The target was the hemin receptor from Burkholderiales.

Target sequence: MDQQTITLVQDSWAKVIPIAPAAGALFYANLFEADPSLKALFKGDMTQQASKLMQMINAAVAKLDDLDSLVPVLQQLGQRHSTYGVQPAHYDTVGAALLKTIEQGLGPAFTPATKEAWASVYGLIASVMMAETNAKA

Starting nanobody sequence (numbered sequentially, not by an antibody scheme): QVQLQESGGGLVQAGGSLRLSCAASGTIFSPIVNGWYRQAPGKQREWVAGIFRTGKIVYADFVKGRFTISRDNAKNTVFLQMNSLKPEDTAVYYCNREYFGEDGASYPWGKGTQVTVSS

Structure prediction before any mutation:
Amino acid sequence: MDQQTITLVQDSWAKVIPIAPAAGALFYANLFEADPSLKALFKGDMTQQASKLMQMINAAVAKLDDLDSLVPVLQQLGQRHSTYGVQPAHYDTVGAALLKTIEQGLGPAFTPATKEAWASVYGLIASVMMAETNAKA
Amino acid sequence: QVQLQESGGGLVQAGGSLRLSCAASGTIFSPIVNGWYRQAPGKQREWVAGIFRTGKIVYADFVKGRFTISRDNAKNTVFLQMNSLKPEDTAVYYCNREYFGEDGASYPWGKGTQVTVSS
Repeated sequence: MDQQTITLVQDSWAKVIPIAPAAGALFYANLFEADPSLKALFKGDMTQQASKLMQMINAAVAKLDDLDSLVPVLQQLGQRHSTYGVQPAHYDTVGAALLKTIEQGLGPAFTPATKEAWASVYGLIASVMMAETNAKA
Repeated sequence: QVQLQESGGGLVQAGGSLRLSCAASGTIFSPIVNGWYRQAPGKQREWVAGIFRTGKIVYADFVKGRFTISRDNAKNTVFLQMNSLKPEDTAVYYCNREYFGEDGASYPWGKGTQVTVSS
């Protein structure tokens, strides 16, 4: 992954951090709007789930320049999601919801270059998570 | 310089209602999101509700259904209508606005407005 992509994601994510609780809530609103059936996979306090999601994204974004340390974490997470019934097609829906959330949270700062950078980073993350799921299946 | 002023708090019985206001003054920018936060004694400040520039509204799980955020862009004012108040809603309520300026600065926090809900 090139440095320009890493910088674009890290710089734009820094703008989302101050609004992380609102952004997390927005993500789930966008996700369930795109696919209401996904609601069944999420139980309990959605505010806490949104906080955990934002913390996980923040940790992954901070480690984009050290993928060797990130890959094992993503592989373990992929195994858990498979256990919860998360399917490969769900990763596409999640990615679209995430990009929409970042677009809404950044407004004018969401340039085409920033969008492309986020799509690449999410594509890498999802591919690592799904590779572990496929190997287990 | 932008300043935020919260008002509308007070003492209310459980089950009652209050309407909070957040007025902005000074040089005004169009925010990406307006938010309400609260802080009870001895606890960290927690997010309550947000309204994005796009008009999308989001709430923390604990307040959805009881509180309504709204805004009047002509008056640079954001509101929080709080219904069915509970003693656990007792806190100082703050508003905040994010606009992602050139230096990444956000608006400073105001003094907040006290909401006290008696049982």

All structures and outcomes were computational predictions, and none was measured by experiment.

## Step 1: V33T and E98L

Binder V33 in CDR1 lay against target I19, and binder E98 in CDR3 against target P18 and I19. The double mutation V33T/E98L was disfavored by the calculation, so the starting design remained the template. L98 kept only I19, T33 made no stable contact, and binder I32, V58 and F100 lost target G105, A22 and K15, respectively. A polar threonine may have suited the hydrophobic I19 poorly, although neither mutation was tested alone.

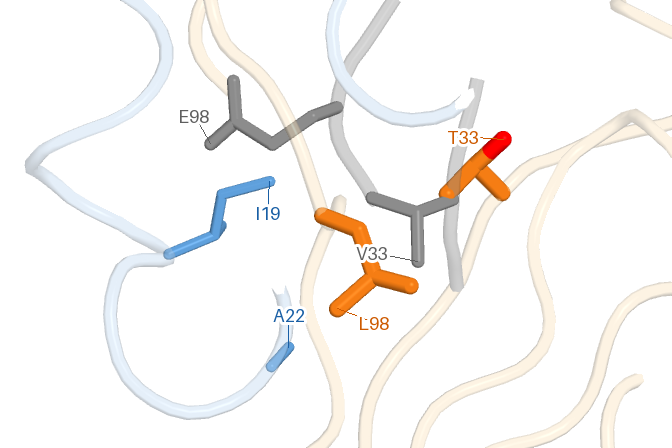
V33T and E98L near target I19 and A22, with the earlier binder superposed on the new pose (old side chains gray, new ones orange, target residues blue). Here and below, any dashes link polar atoms that lie close in one sampled model; the discussion ignores those that don't recur across predictions.

## Step 2: P31V and E98I

P31V changed a CDR1 residue with no persistent target contact, and E98I replaced the glutamate beside target P18 and I19. The modelled interface deteriorated sharply, and both mutations were dropped. The variant could not be placed reliably on the target, so no contacts were available to explain the result.

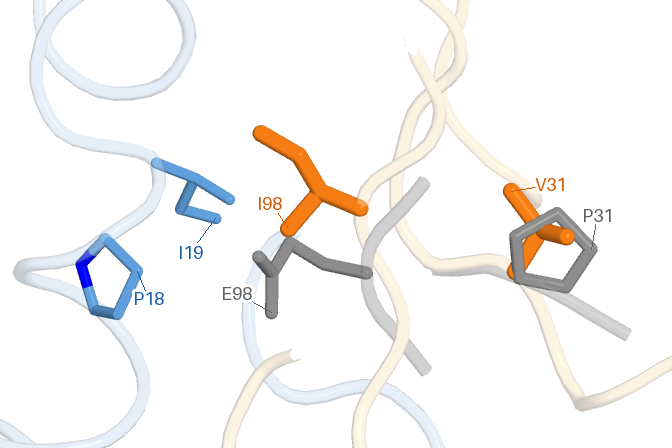
P31V and E98I, shown with target P18 and I19.

## Step 3: I32N and Y59F

I32N altered a CDR1 residue resting on target G105, while Y59F altered a CDR2 residue that only grazed target A25. The pair was predicted to strengthen binding and entered the template. N32 formed hydrogen bonds to the backbone of target G105 and L106, whereas F59 remained peripheral. An amide is well suited to the exposed backbone at a helix end, making N32 the likelier contributor, though its effect was not isolated.

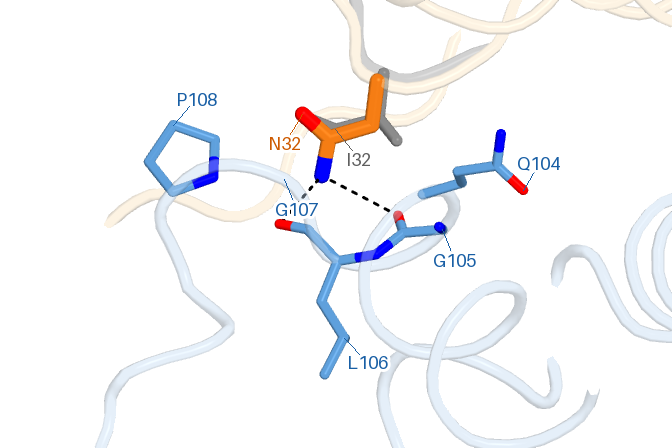
I32N beside target Q104, G105, L106, G107 and P108.

## Step 4: N32D and E98Y

N32D replaced the asparagine bonded to the backbone of target G105 and L106, and E98Y replaced a glutamate that now touched only target I19. This variant was far inferior by the score and was discarded. D32 had no stable contact, and binder R53 lost target P108, although Y98 reached target P18 and I19 and binder F100 gained target G105. Aspartate cannot donate hydrogen bonds to backbone carbonyls, which may have outweighed the added packing.

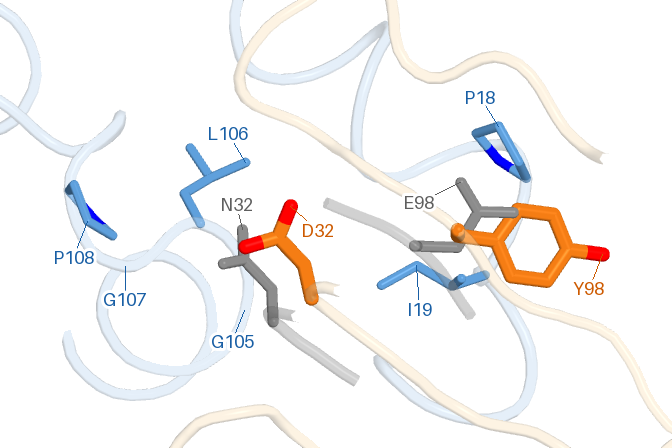
N32D and E98Y with target P18, I19 and G105 through P108.

## Step 5: F100M

Binder F100 in CDR3, which sat against target K15 and L106, was mutated to methionine. Predicted affinity was essentially unchanged, and the template kept F100. M100 preserved both contacts and also reached target I19. A flexible hydrophobic chain thus appeared able to stand in for the aromatic ring.

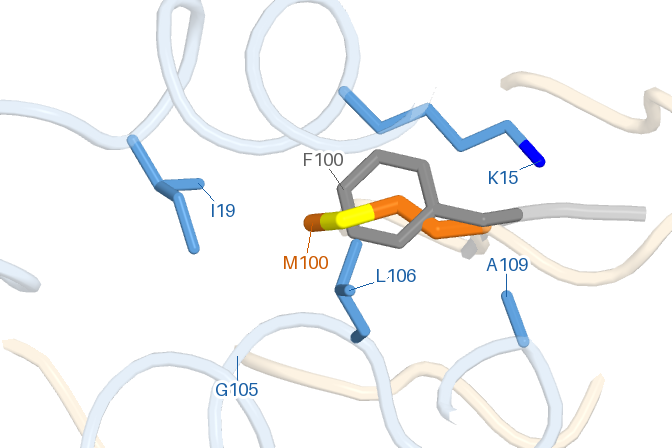
F100M among target K15, I19, G105, L106 and A109.

## Step 6: F52M and F100Y

F52M replaced the CDR2 ring lying against target A22, L26 and G105, and F100Y added a hydroxyl to the ring beside target K15 and L106. The calculation strongly disfavored the combination, leaving the template as it was. No dependable binding mode emerged. Loss of a rigid ring between target helices was a plausible cause, but this step could not separate the two mutations.

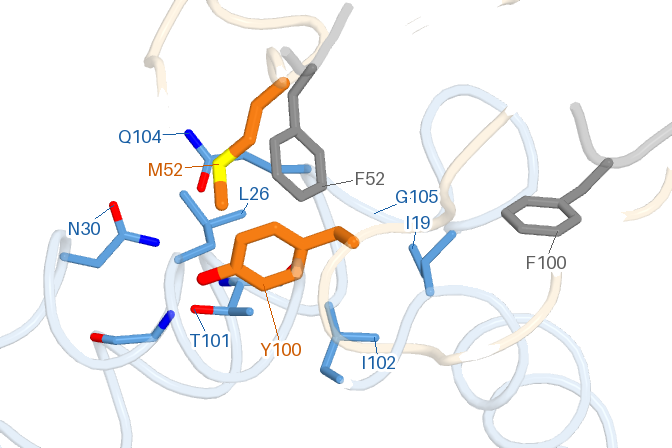
F52M and F100Y, superposed on the earlier design's pose, with target residues including I19, L26, Q104 and G105.

## Step 7: F52V

The single mutation F52V shortened the binder side chain that spanned target A22, L26 and G105. It was expected to reduce affinity greatly and was not retained. The model again failed to settle on an orientation for the binder. Because nothing else had changed, the loss was attributable to position 52, where valine was probably too small to bridge the target helices despite being hydrophobic.

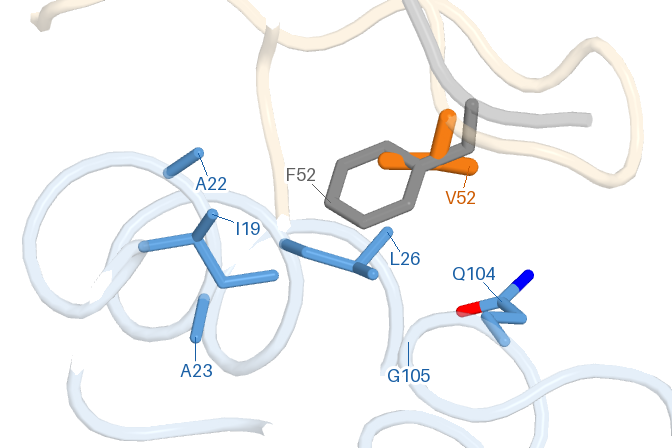
F52V with target I19, A22, A23, L26, Q104 and G105.

## Step 8: E98Y and F100Y

Tyrosine was introduced at binder E98, which touched target I19, and at binder F100, which touched target K15 and L106. The modelled interface improved, and both mutations were carried forward. Y98 covered target P18 and I19, while Y100 contacted target K15, L106 and A109 and hydrogen-bonded to the K15 backbone. Binder D61 lost its hydrogen bond to the backbone of target M46.

Better coverage of this largely nonpolar patch may explain the gain. Each tyrosine had appeared in a strongly disfavored pair, which suggested that N32D and F52M had caused those losses.

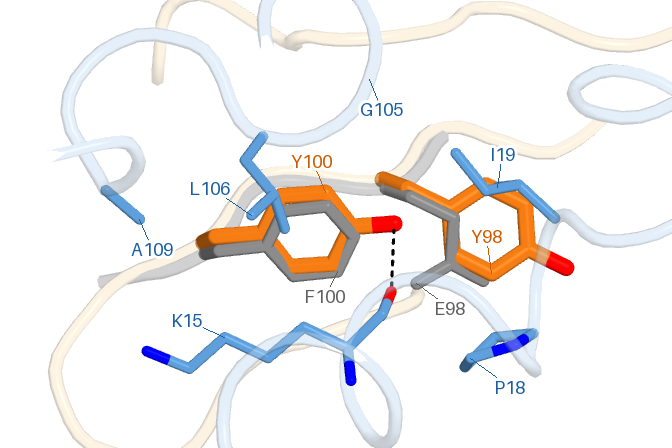
E98Y and F100Y against target K15, P18, I19, G105, L106 and A109.

## Step 9: R53K and Y98D

R53K changed a CDR2 residue that only brushed target P108 in this template, and Y98D removed the ring over target P18 and I19. Together they were predicted to weaken binding, and neither was kept. K53 had no lasting contact, D98 scarcely reached I19, and binder Y100 lost target L106. A short, charged side chain was probably a poor match for proline and isoleucine, though R53K may also have contributed.

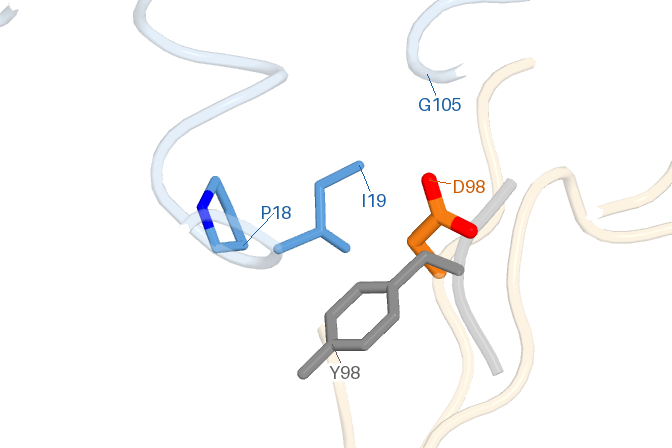
Y98D near target P18, I19 and G105.

## Step 10: Y100I

Binder Y100 contacted target K15, L106 and A109 and was hydrogen-bonded to the K15 backbone. The Y100I variant was superior by the score and became the template. I100 retained K15 and L106 but gave up A109 and the hydrogen bond, so its own contacts did not explain the gain. In the resulting model, binder Y98 bonded to the K15 backbone, suggesting that a compact residue at 100 let its neighbors settle more favorably.

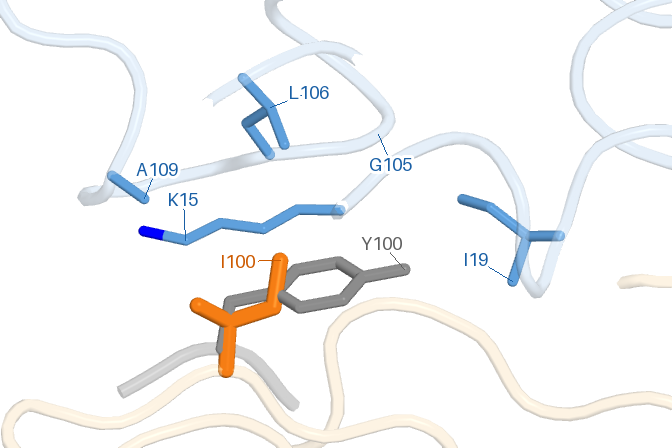
Y100I with target K15, I19, G105, L106 and A109.

## Step 11: F59W and Y107L

F59W enlarged the binder residue skimming target A25. Y107L replaced a CDR3 tyrosine that rested on target P18 and hydrogen-bonded to its backbone. The calculation showed no clear preference, and the template was retained. W59 stayed marginal, and L107 made only glancing contact with P18. The lost hydrogen bond was apparently either of modest value or offset by another effect of the pair.

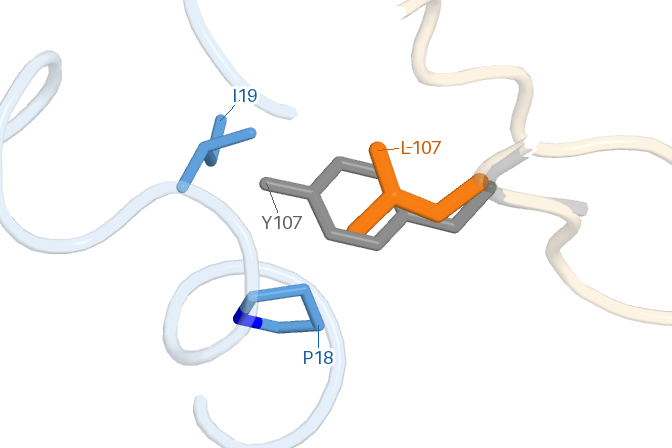
Y107L beside target P18 and I19.

## Step 12: F52K and R53N

F52K placed a charge where the binder's ring met target A22, L26, Q104 and G105, and R53N shortened the adjacent residue, which leaned on target P108. A large reduction in affinity was predicted, and the pair was rejected. No reliable arrangement of the complex was obtained. Lysine would likely be costly to bury in this mostly nonpolar site, consistent with the earlier sensitivity of position 52, although a role for R53N was not excluded.

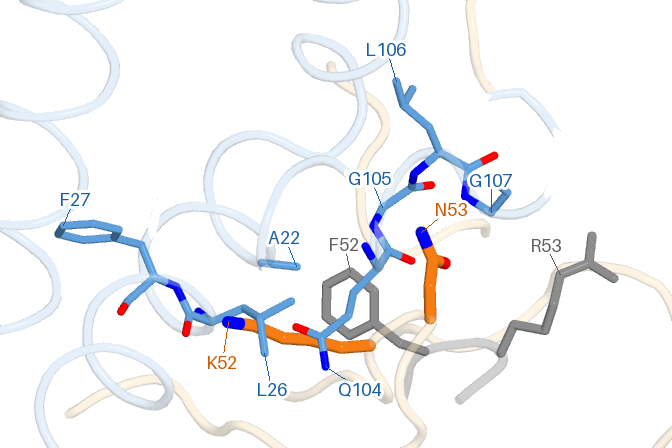
F52K and R53N, superposed on the earlier design's pose, with target A22, L26, F27 and Q104 through G107.

## Step 13: R53I and Y98F

R53I replaced the arginine against target P108. Y98F removed the hydroxyl from a tyrosine that contacted target K15, P18 and I19 and bonded to the K15 backbone. The modelled interface deteriorated markedly, so the template stood. I53 merely grazed target Q104, F98 lay against target I19 and A22, and binder Y107 lost its hold on target P18. The hydroxyl may have helped position CDR3, but its loss was confounded with that of the arginine.

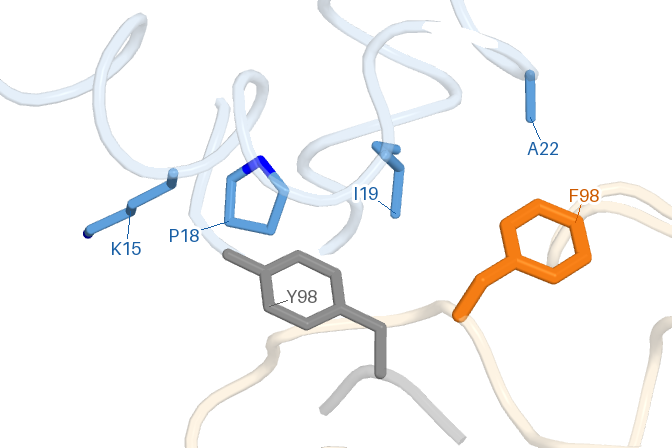
Y98F with target K15, P18, I19 and A22.

## Step 14: I100W

I100W put a bulky indole at the binder position touching target K15 and L106. The variant was inferior by the score, and I100 was kept. W100 maintained those contacts and added target P18, while binder D61 gained packing and a backbone hydrogen bond with target M46. However, binder Y107 lost both its packing and its hydrogen bond at P18. Tryptophan may therefore have crowded a neighbor off the target.

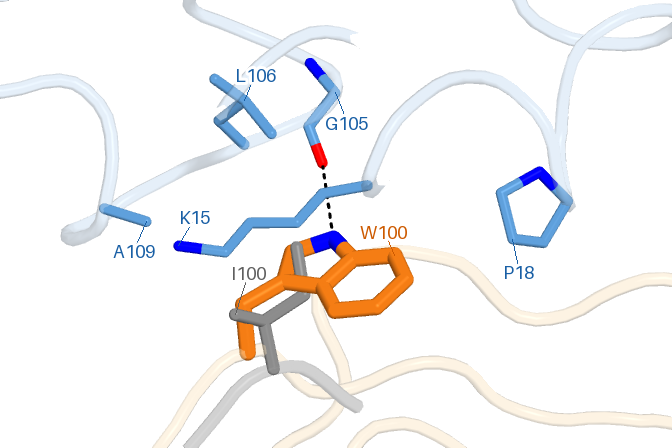
I100W among target K15, P18, G105, L106 and A109.

## Step 15: F52W

F52W enlarged the binder ring seated against target A22, L26, Q104 and G105. The mutation was disfavored by the calculation and was not adopted. W52 added target I19 and A23 but lost Q104; binder Y107 gained I19, and binder V58 lost A22. The penalty was milder than with valine, suggesting that a larger aromatic ring could still occupy the site but fitted it less well than phenylalanine.

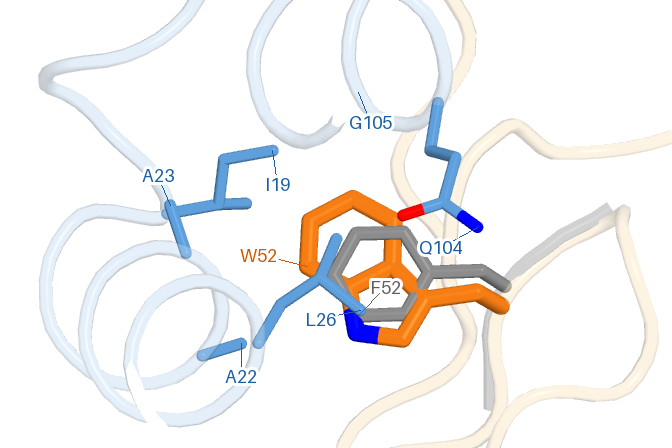
F52W against target I19, A22, A23, L26, Q104 and G105.

## Step 16: Y98E and Y107G

Y98E restored the original glutamate in place of the tyrosine spanning target K15, P18 and I19, and Y107G removed the side chain on target P18. Binding was predicted to weaken substantially, and the template was unchanged. E98 touched only I19, G107 made no consistent contact, and the hydrogen bonds to the K15 and P18 backbone disappeared. Removing both rings probably uncovered P18, and glycine may also have loosened the loop.

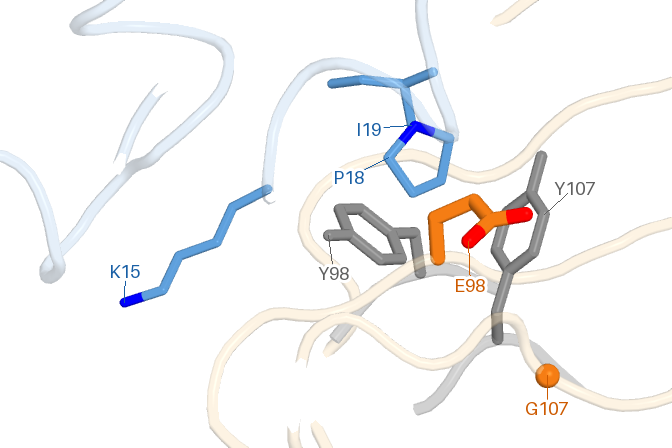
Y98E and Y107G with target K15, P18 and I19.

## Final design and predicted preferences

The best design was the template from step 10, carrying I32N, Y59F, E98Y and F100I. It was far superior to the starting nanobody by the score, and its interface was predicted with confidence.

Final sequence: QVQLQESGGGLVQAGGSLRLSCAASGTIFSPNVNGWYRQAPGKQREWVAGIFRTGKIVFADFVKGRFTISRDNAKNTVFLQMNSLKPEDTAVYYCNRYYIGEDGASYPWGKGTQVTVSS

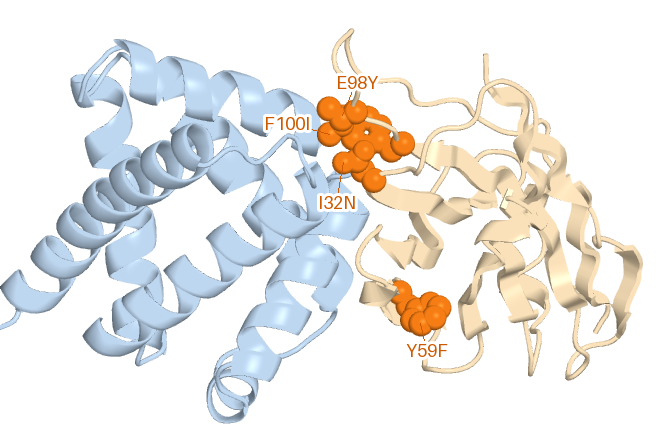
The whole final complex, with the target pale blue, the binder pale orange and the side chains that differ from the start as orange spheres.

The predictions favored phenylalanine at binder position 52, between target A22, L26, Q104 and G105. Valine and tryptophan were each disfavored there, as were pairs containing methionine or lysine. Around target K15, P18, I19 and L106, the preferred combination was tyrosine at binder position 98, offering both a ring and a hydrogen bond, and a compact hydrophobic isoleucine at 100. Asparagine at binder position 32 appeared to suit the backbone of target G105 and L106, although the evidence for positions 32 and 98 came only from paired mutations.

Binder V33, R53 and Y107 supplied further contacts with target I19, P108 and P18, respectively, while position 59 stayed peripheral. Binder W47 and V58 lay along the target helix bearing A22 and A25, binder K56 formed a salt bridge with target E33, and binder D61 hydrogen-bonded to target T47 while sitting near the like charge of target D45. These last four binder positions were never varied.

The calculations argued against replacing F52, adding bulk at 100, placing acidic residues at 32 or 98, or removing the rings at 98 and 107 together. Additional contacts alone did not ensure higher predicted affinity, particularly when a larger side chain cost a neighbor its place on the target.